# Fitting a nanobody to a DUF4258 protein

How can one binder suit a surface that mixes oily side chains, charges of both signs and exposed backbone? Covering nonpolar groups is favorable, but each polar group pulled out of water needs a new partner. This site on a bacterial DUF4258 domain-containing protein poses that problem for a nanobody.

Target sequence: MGRIDLIKIRQLVQQGRYLIKTHARKRIAERGMRESEVIQAILRGNIIEETPDAQPFPKCLIMHFLRTDEPLYVSCASDGQMVYIITVHWYDPDKWIDPWRRRR

Starting nanobody: QVQLQESGGGLVQAGGSLRLSCAASAAINSDYAMGWYRQAPGKERAAAAAASYDGGTWAADSVKGRFTISRDNAKNTVYLQMNSLKPEDTAVYYCAAKYEPELPFFYWGQGTQVTVSS

Predicted starting complex, target first:
Amino acid sequence: MGRIDLIKIRQLVQQGRYLIKTHARKRIAERGMRESEVIQAILRGNIIEETPDAQPFPKCLIMHFLRTDEPLYVSCASDGQMVYIITVHWYDPDKWIDPWRRRR
Amino acid sequence: QVQLQESGGGLVQAGGSLRLSCAASAAINSDYAMGWYRQAPGKERAAAAAASYDGGTWAADSVKGRFTISRDNAKNTVYLQMNSLKPEDTAVYYCAAKYEPELPFFYWGQGTQVTVSS
Repeated sequence: MGRIDLIKIRQLVQQGRYLIKTHARKRIAERGMRESEVIQAILRGNIIEETPDAQPFPKCLIMHFLRTDEPLYVSCASDGQMVYIITVHWYDPDKWIDPWRRRR
Repeated sequence: QVQLQESGGGLVQAGGSLRLSCAASAAINSDYAMGWYRQAPGKERAAAAAASYDGGTWAADSVKGRFTISRDNAKNTVYLQMNSLKPEDTAVYYCAAKYEPELPFFYWGQGTQVTVSS
């Protein structure tokens, strides 16, 4: 399986070739997010973590600053034909040093 | 390589204001996020505020509403306006730059001291 390429991910998402998995849909609803905000984060944000060996497909974490001044995090995987949106979350200072780096 | 130089630190009474500046070498443009971090004695360096080139901003909860980050890309300069300063804001303040298309790697300035007296 090839590596995740943000340009390819954005192309697939723009073509509507994505699936929001059940866990991510639940998180979007629980946190009052709009699906459009998740899509915006993928299209405008940048990869801050990669898990190229993830199963079943390579995974990445994308971060973007939304209008609410809050970082939005979107975990995605791709098989090269679809983007699977696995989970979403906001910035949590207990888990993150800053918007880009997790606490160890 | 990006070089960063902070200025504007100093001593200020609680409730006062300061404006920090960070001049970047000519390499900073649309692909860099800019930020301000601070480190008090004996503590970890902690993020205070950050901005993307396209106008997105963020501030840590401890300074939200009091600190405002801004940037002037034509001048390769980023600012931190600090209002309603408190003694707990006393720290060395560092400018940081992060090339957004790659995994996180930060360039750091040398820091400027801010001291807030009661």

All structures and binding effects here are computed; none is measured. Numbering runs sequentially along each chain, not by an antibody scheme, and residues are the binder's unless marked as the target's. Each round starts from the running best, initially the starting nanobody.

## Glu100 to Arg

Glu100, in the CDR3 loop, only grazes target Asn46. How would reversing its charge with Arg change engagement with the target?

Predicted engagement is about the same, so Glu stays. The pose shifts, and Arg100 hydrogen-bonds to the backbone of target Arg44 and Gly45. It also sits near target Arg10, whose like charge may cancel the benefit.

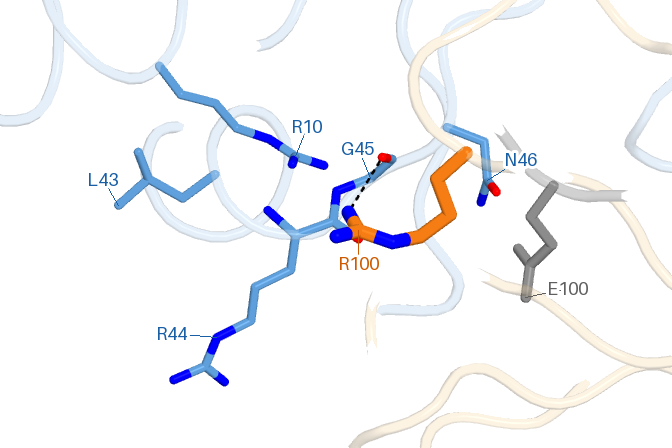
Glu100 to Arg, with the old side chain gray, the new one orange, and target residues including Arg10, Arg44 and Asn46 blue. Here and below, any dashes link polar atoms that lie close in one sampled model; the description keeps to bonds found in a majority of the models.

## Ser52 to Asn

Ser52, in CDR2, brushes target Phe65. Might the Asn variant bind more poorly?

No; it is predicted to bind better and becomes the running best. Asn52 packs against target Phe65 and hydrogen-bonds to its backbone, probably because the amide reaches farther than a hydroxyl. In the shifted pose, Asp31 forms a salt bridge with target Arg10, while Tyr37 leaves target Asp98.

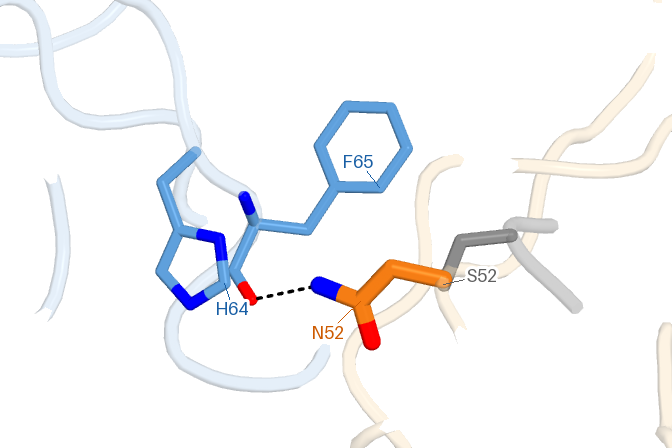
Ser52 to Asn beside target His64 and Phe65.

## Ala51 to Ile and Glu100 to Gln

Ala51, in CDR2, hardly meets target Phe65. Glu100 now rests on target Gly45 and Asn46 and pairs backbones with target Ile47. Do Ile51 and Gln100 make the binder stick better?

Yes, predicted binding improves, and both swaps carry forward. Gln100 adds hydrogen bonds to target Asn46 and the backbone of target Arg44, while Ile51 remains marginal. An amide can donate hydrogen bonds that a carboxylate cannot, which may help, but neither swap is tested alone.

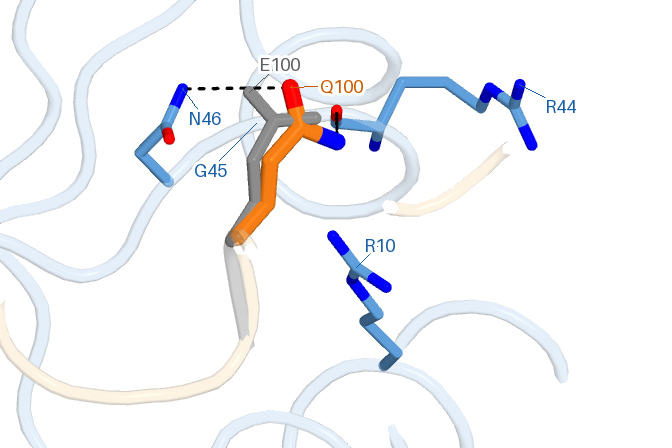
Glu100 to Gln beside target Arg10, Arg44, Gly45 and Asn46.

## Tyr99 to Ser

Tyr99, in CDR3, has no lasting contact with the target. Does a swap to Ser affect binding?

It seems to: predicted binding weakens greatly, so Tyr stays. Ser99 makes no steady contact either, yet Asp31 loses its bridge to target Arg10. Contacts at position 99 cannot explain this; perhaps the ring supports the loop's shape.

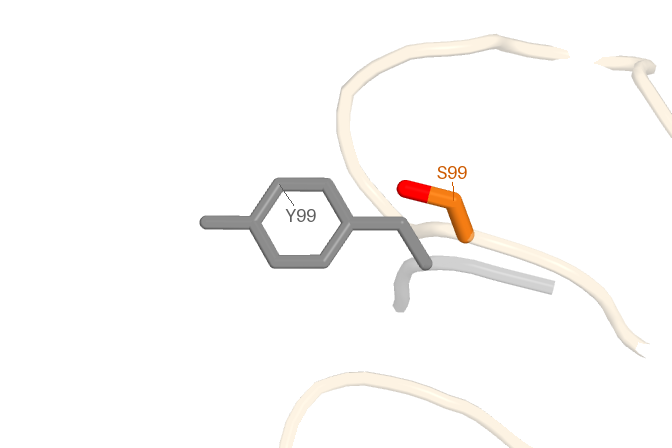
Tyr99 to Ser, with no target residue near enough to draw.

## Asp54 to Glu and Pro101 to Gly

Asp54, in CDR2, has a salt bridge with target Arg44 and a backbone hydrogen bond to target Arg67. Pro101, in CDR3, lies against target Leu6 and Ile7. What do Glu54 and Gly101 do to recognition?

Modelled recognition suffers badly, and the pair is dropped. Glu54 keeps the bridge but not the backbone bond, and Gly101 leaves both nonpolar partners. Either swap could contribute.

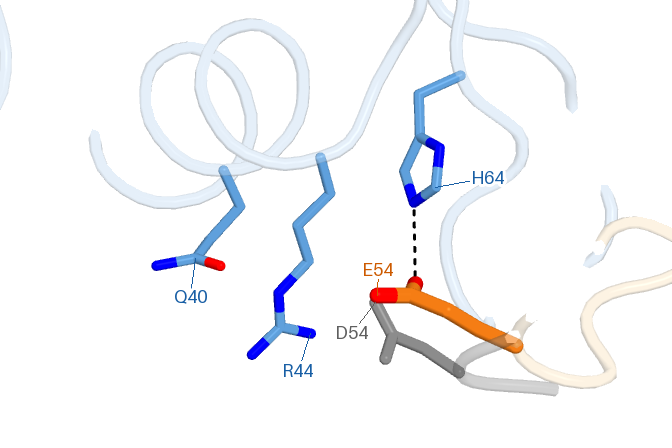
Asp54 to Glu beside target Gln40, Arg44 and His64.

## Pro101 to Gly

Pro101 covers target Leu6 and Ile7, both on a helix. Would Gly alone make the binder better?

Probably not; predicted binding is worse, and Pro stays. Gly101 merely skims target Leu6 and Ile47, and Gln100 loses its bond to the backbone of target Arg44. Proline likely supplies both a nonpolar surface and a stiffer loop.

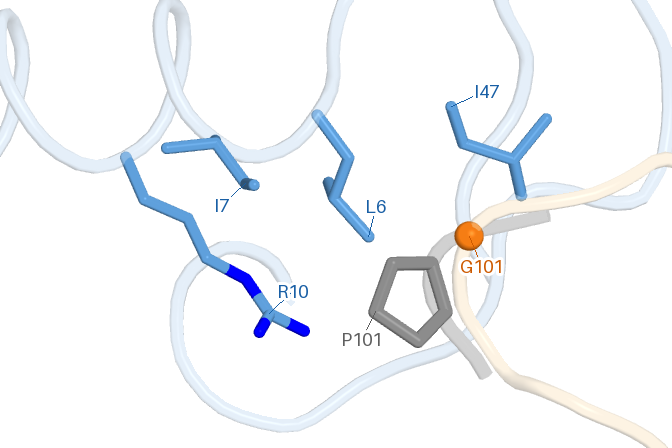
Pro101 to Gly beside target Leu6, Ile7, Arg10 and Ile47.

## Asp54 to Glu and Glu102 to Ser

Asp54 holds target Arg44 and Arg67, while Glu102, in CDR3, grazes target Ile47. How would Glu54 with Ser102 change engagement?

The pair weakens predicted engagement and is set aside. Glu54 again keeps its salt bridge and loses the bond to target Arg67, and Ser102 is as peripheral as its predecessor. These small changes do not clearly explain the decline.

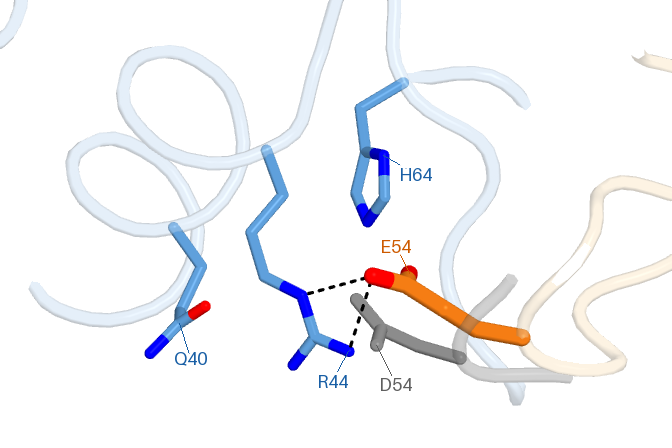
Asp54 to Glu near target Gln40, Arg44 and His64.

## Ile51 to Ala and Gly56 to Thr

In CDR2, Ile51 brushes target Phe65, and Gly56 lies lightly along target Phe65, Leu66, Arg67 and Asp69. Might a variant with Ala51 and Thr56 bind more poorly?

Yes, far poorer binding is expected, and the running best stands. Both new residues only graze target Phe65, the pose shifts, and Asn52 loses its bond to the target backbone. A branched residue may distort a turn suited to glycine, though the swaps are not separated.

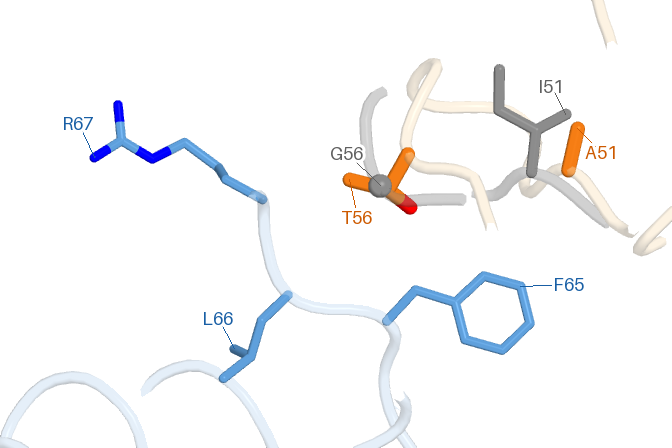
Gly56 to Thr and Ile51 to Ala beside target Phe65, Leu66 and Arg67.

## Asp54 to Glu

Asp54 pairs with target Arg44 and bonds through its backbone to target Arg67. Does Glu by itself make the binder stick better?

No, predicted binding stays roughly where it was, and Asp remains. Glu54 adds packing to its bridge with target Arg44, which Ser30 and Asp31 also reach. Losing the bond to target Arg67 may offset these gains. The earlier declines involving Glu54 therefore seem to need the accompanying swap at 101 or 102.

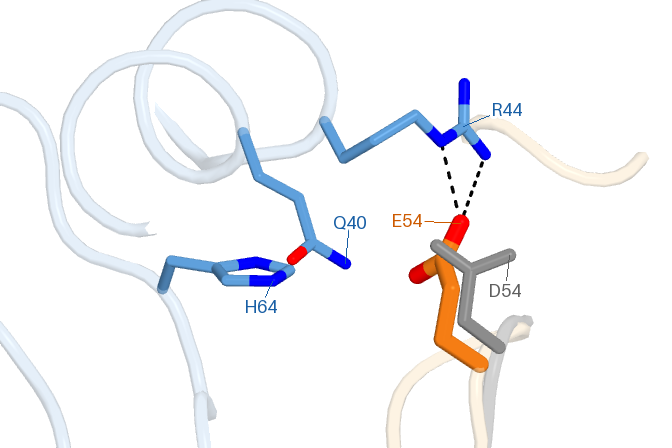
Asp54 to Glu with target Gln40, Arg44 and His64.

## Ser30 to Arg

Ser30, in CDR1, scarcely reaches target Arg44. Does a swap to Arg affect binding?

It doesn't appear to in the prediction, so Ser stays. Arg30 puts a like charge near target Arg44, and hydrogen bonds to target Arg67 and Asn46 disappear elsewhere. The contacts do not explain why this costs so little.

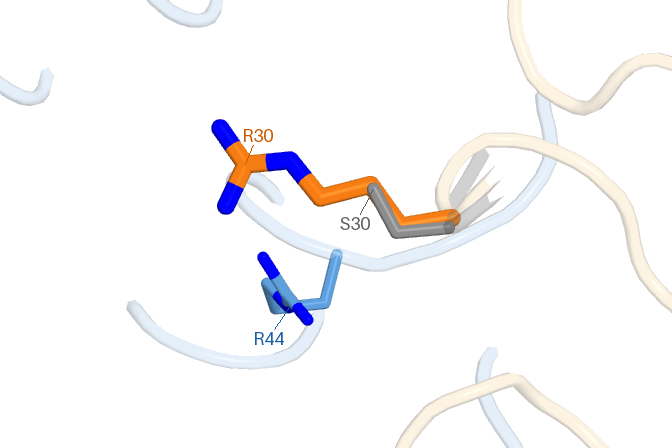
Ser30 to Arg beside target Arg44.

## Ile51 to Ala and Asp54 to Glu

Ile51 skims target Phe65, and Asp54 engages target Arg44 and Arg67. What effect do Ala51 and Glu54 have on recognition?

Predicted recognition improves, making this the running best. Glu54 both packs and pairs with target Arg44, which also gains a salt bridge from Asp31 and a hydrogen bond from the Ser30 backbone. Thr57 pairs backbones with target Arg67. Ala51 still hardly touches the target, but Glu54 alone is neutral, so the smaller residue may help CDR2 settle around the longer acid.

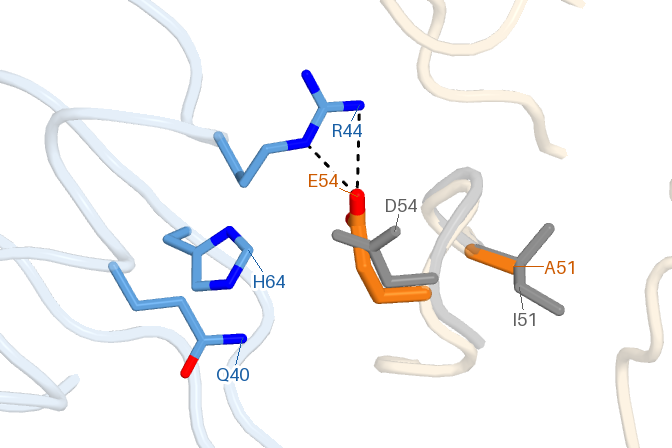
Asp54 to Glu and Ile51 to Ala beside target Gln40, Arg44 and His64.

## Glu54 to Tyr and Ala59 to Asp

Glu54 bridges to target Arg44, and the backbone of Ala59, also in CDR2, bonds to target Asp69. Would Tyr54 and Asp59 make the binder better?

Probably not; computed binding is worse, and neither is kept. Tyr54 rests on target Arg44 without a salt bridge. Asp59 retains the backbone bond but brings a negative charge near target Asp69. Either change could outweigh the new bridge from Lys64 to that same aspartate.

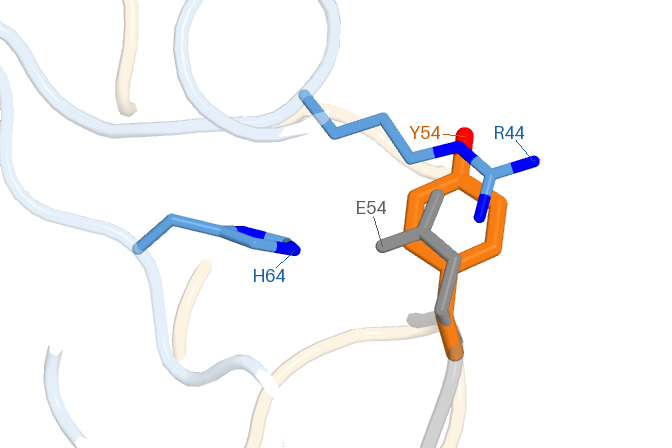
Glu54 to Tyr beside target Arg44 and His64.

## Asn52 to Tyr and Leu103 to Ile

Asn52 bonds to the backbone of target Phe65, while Leu103, in CDR3, lies across target Ile48, Glu49 and Glu50. How would Tyr52 and Ile103 change engagement?

They weaken predicted engagement sharply and are discarded. Tyr52 trades the backbone bond for one to target Asp69, and Ile103 exchanges target Glu49 for target Ile47. The pose shifts, and Asp31 loses both salt bridges. Either new shape might displace the binder.

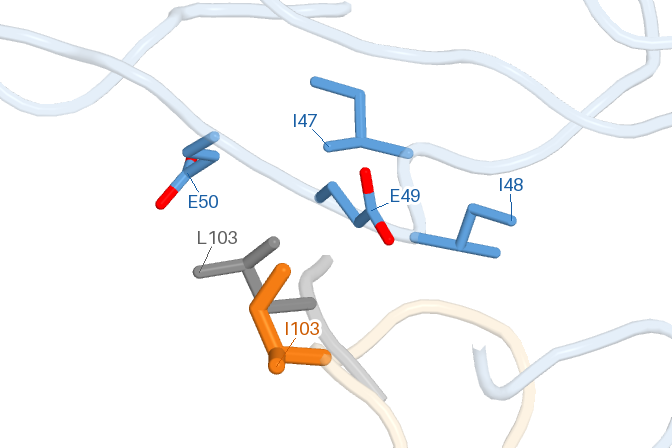
Leu103 to Ile beside target Ile47, Ile48, Glu49 and Glu50.

## Gln100 to Val

The Gln100 side chain hydrogen-bonds to target Asn46 and the backbone of target Arg44. Might the Val variant bind more poorly?

Yes, poorer binding is expected, so Gln stays. Val100 packs against target Gly45 and Asn46 and keeps the backbone pairing with target Ile47. Both side-chain bonds vanish, however, as does the Asp31 bridge to target Arg10. Packing alone seems a poor substitute on this polar patch.

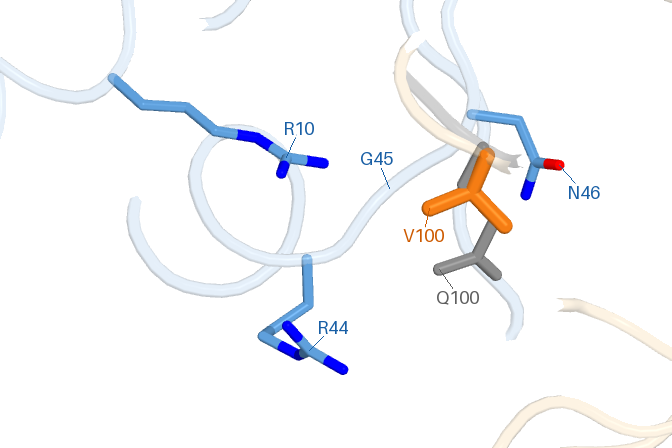
Gln100 to Val beside target Arg10, Arg44, Gly45 and Asn46.

## Gly56 to Trp and Gln100 to Thr

Gly56 brushes target Phe65, Leu66 and Arg67, and Gln100 bonds to target Arg44, Asn46 and Ile47. Do Trp56 and Thr100 make the binder stick better?

No, predicted binding is much worse, and both are dropped. The variant cannot be placed reliably on the target, so its contacts are unknown. Trp may crowd the turn, or Thr may be too short to replace the amide, but both ideas are conjecture.

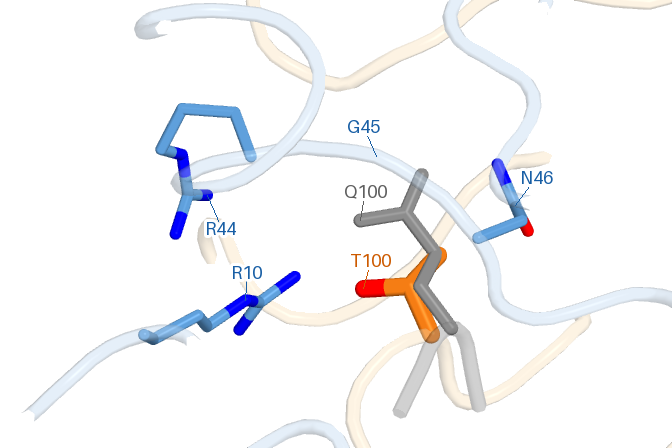
Gln100 to Thr, with the variant laid onto the earlier design's pose, beside target Arg10, Arg44, Gly45 and Asn46.

## Lys98 to Leu

Lys98, in CDR3, leans on target Trp100. Does a swap to Leu affect binding?

It seems to: modelled binding falls steeply, and Lys stays. Leu98 still meets target Trp100, but Ser30 and Asp31 lose their bonds to the target arginines. The local packing does not explain this; lysine's charge or reach may help position the loops.

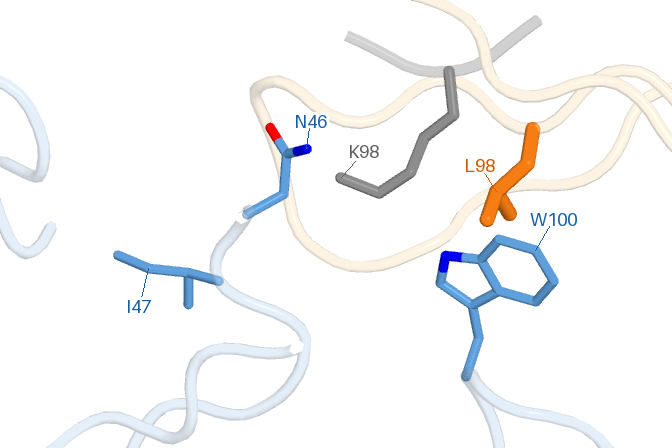
Lys98 to Leu beside target Asn46, Ile47 and Trp100.

## Asn52 to Ser and Glu102 to Thr

Asn52 packs and bonds with target Phe65, whereas Glu102 just reaches target Ile47. How well would a binder with Ser52 and Thr102 recognize the target?

Predicted recognition suffers greatly, so the running best holds. Ser52 keeps the packing without the hydrogen bond, and Thr102 meets target Ile48. The pose shifts, and the Asp31 bridges break. This fits an anchoring role for Asn52, although Thr102 may share the blame.

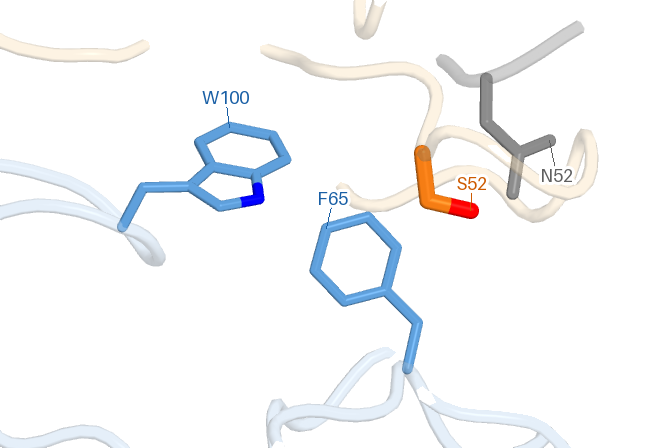
Asn52 to Ser, with the old binder laid onto the new pose, beside target Phe65 and Trp100.

## Asn52 to Ser and Gln100 to Leu

These two amides bond to the target backbone, Asn52 at target Phe65 and Gln100 at target Arg44. Would Ser52 and Leu100 make the binder better?

Probably not; it looks far worse in the prediction, and neither is kept. Ser52 and Leu100 rest on target Phe65 and Asn46, respectively, in a shifted pose. Both positions lose their hydrogen bonds, including the backbone pairing with target Ile47, which plausibly loosens two loops at once.

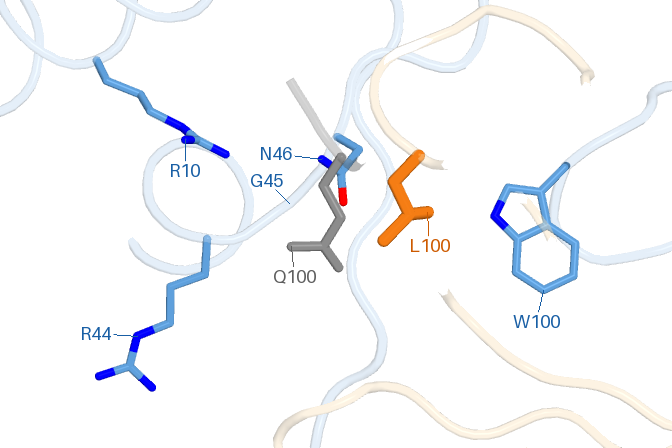
Gln100 to Leu beside target Arg10, Arg44, Gly45, Asn46 and Trp100.

## Asn52 to Val and Pro101 to Asp

Asn52 holds target Phe65, and Pro101 covers target Leu6 and Ile7. How would Val52 and Asp101 change engagement?

They weaken predicted engagement severely and are not carried forward. The pose shifts, Val52 finds no stable partner, and Asp101 leaves the helix to hydrogen-bond with target Asn46. Both look mismatched, since one removes a donor facing backbone and the other puts charge where nonpolar packing was.

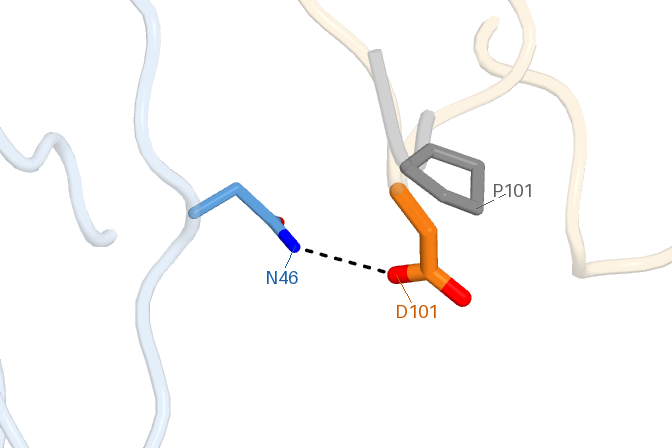
Pro101 to Asp, with the old binder laid onto the new pose, beside target Asn46.

## The resulting design

The overall best comes from the round pairing Ile51 to Ala with Asp54 to Glu. Position 51 is back to its original Ala, leaving three net swaps: Ser52 to Asn, Asp54 to Glu and Glu100 to Gln. The design is predicted to bind far better than the start, with a confidently modelled interface.

Final sequence: QVQLQESGGGLVQAGGSLRLSCAASAAINSDYAMGWYRQAPGKERAAAAAANYEGGTWAADSVKGRFTISRDNAKNTVYLQMNSLKPEDTAVYYCAAKYQPELPFFYWGQGTQVTVSS

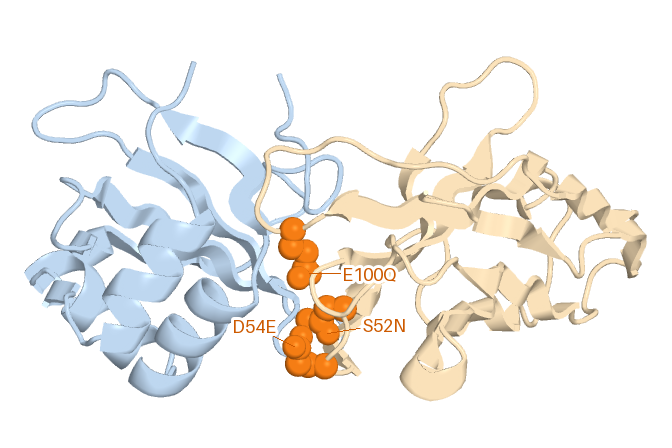
The final complex, with the target pale blue, the binder pale orange and the side chains that differ from the start as orange spheres.

## What this target wants

The predictions favor amides that reach the target's backbone: Asn52 at target Phe65, and Gln100 at target Arg44, with a further bond to target Asn46. They also favor acids facing its arginines. Asp31 bridges target Arg10 and Arg44, and Glu54 joins it at the latter, bringing a gain when paired with the small Ala51. Backbone bonds from Thr57 and Ala59 secure the target loop bearing Arg67 and Asp69.

Nonpolar packing completes the modelled interface. Pro101 covers target Leu6 and Ile7, Leu103 and Pro104 meet target Ile48, and Lys98 and Phe106 rest on target Trp100. Trp58 spans a patch including target Phe65, Pro71 and Tyr91, though it, Pro104 and Phe106 are never varied.

The predictions argue against Val at 100, Gly at 101, Leu at 98 and Ser at 99, even though Tyr99 has no steady target contact. Paired swaps suggest, less firmly, avoiding bulk at Gly56, an acid beside target Asp69, and the loss of Asn52 or Glu102. Many of the weaker variants break an Asp31 salt bridge from elsewhere in the binder, so each swap is best judged across the whole interface.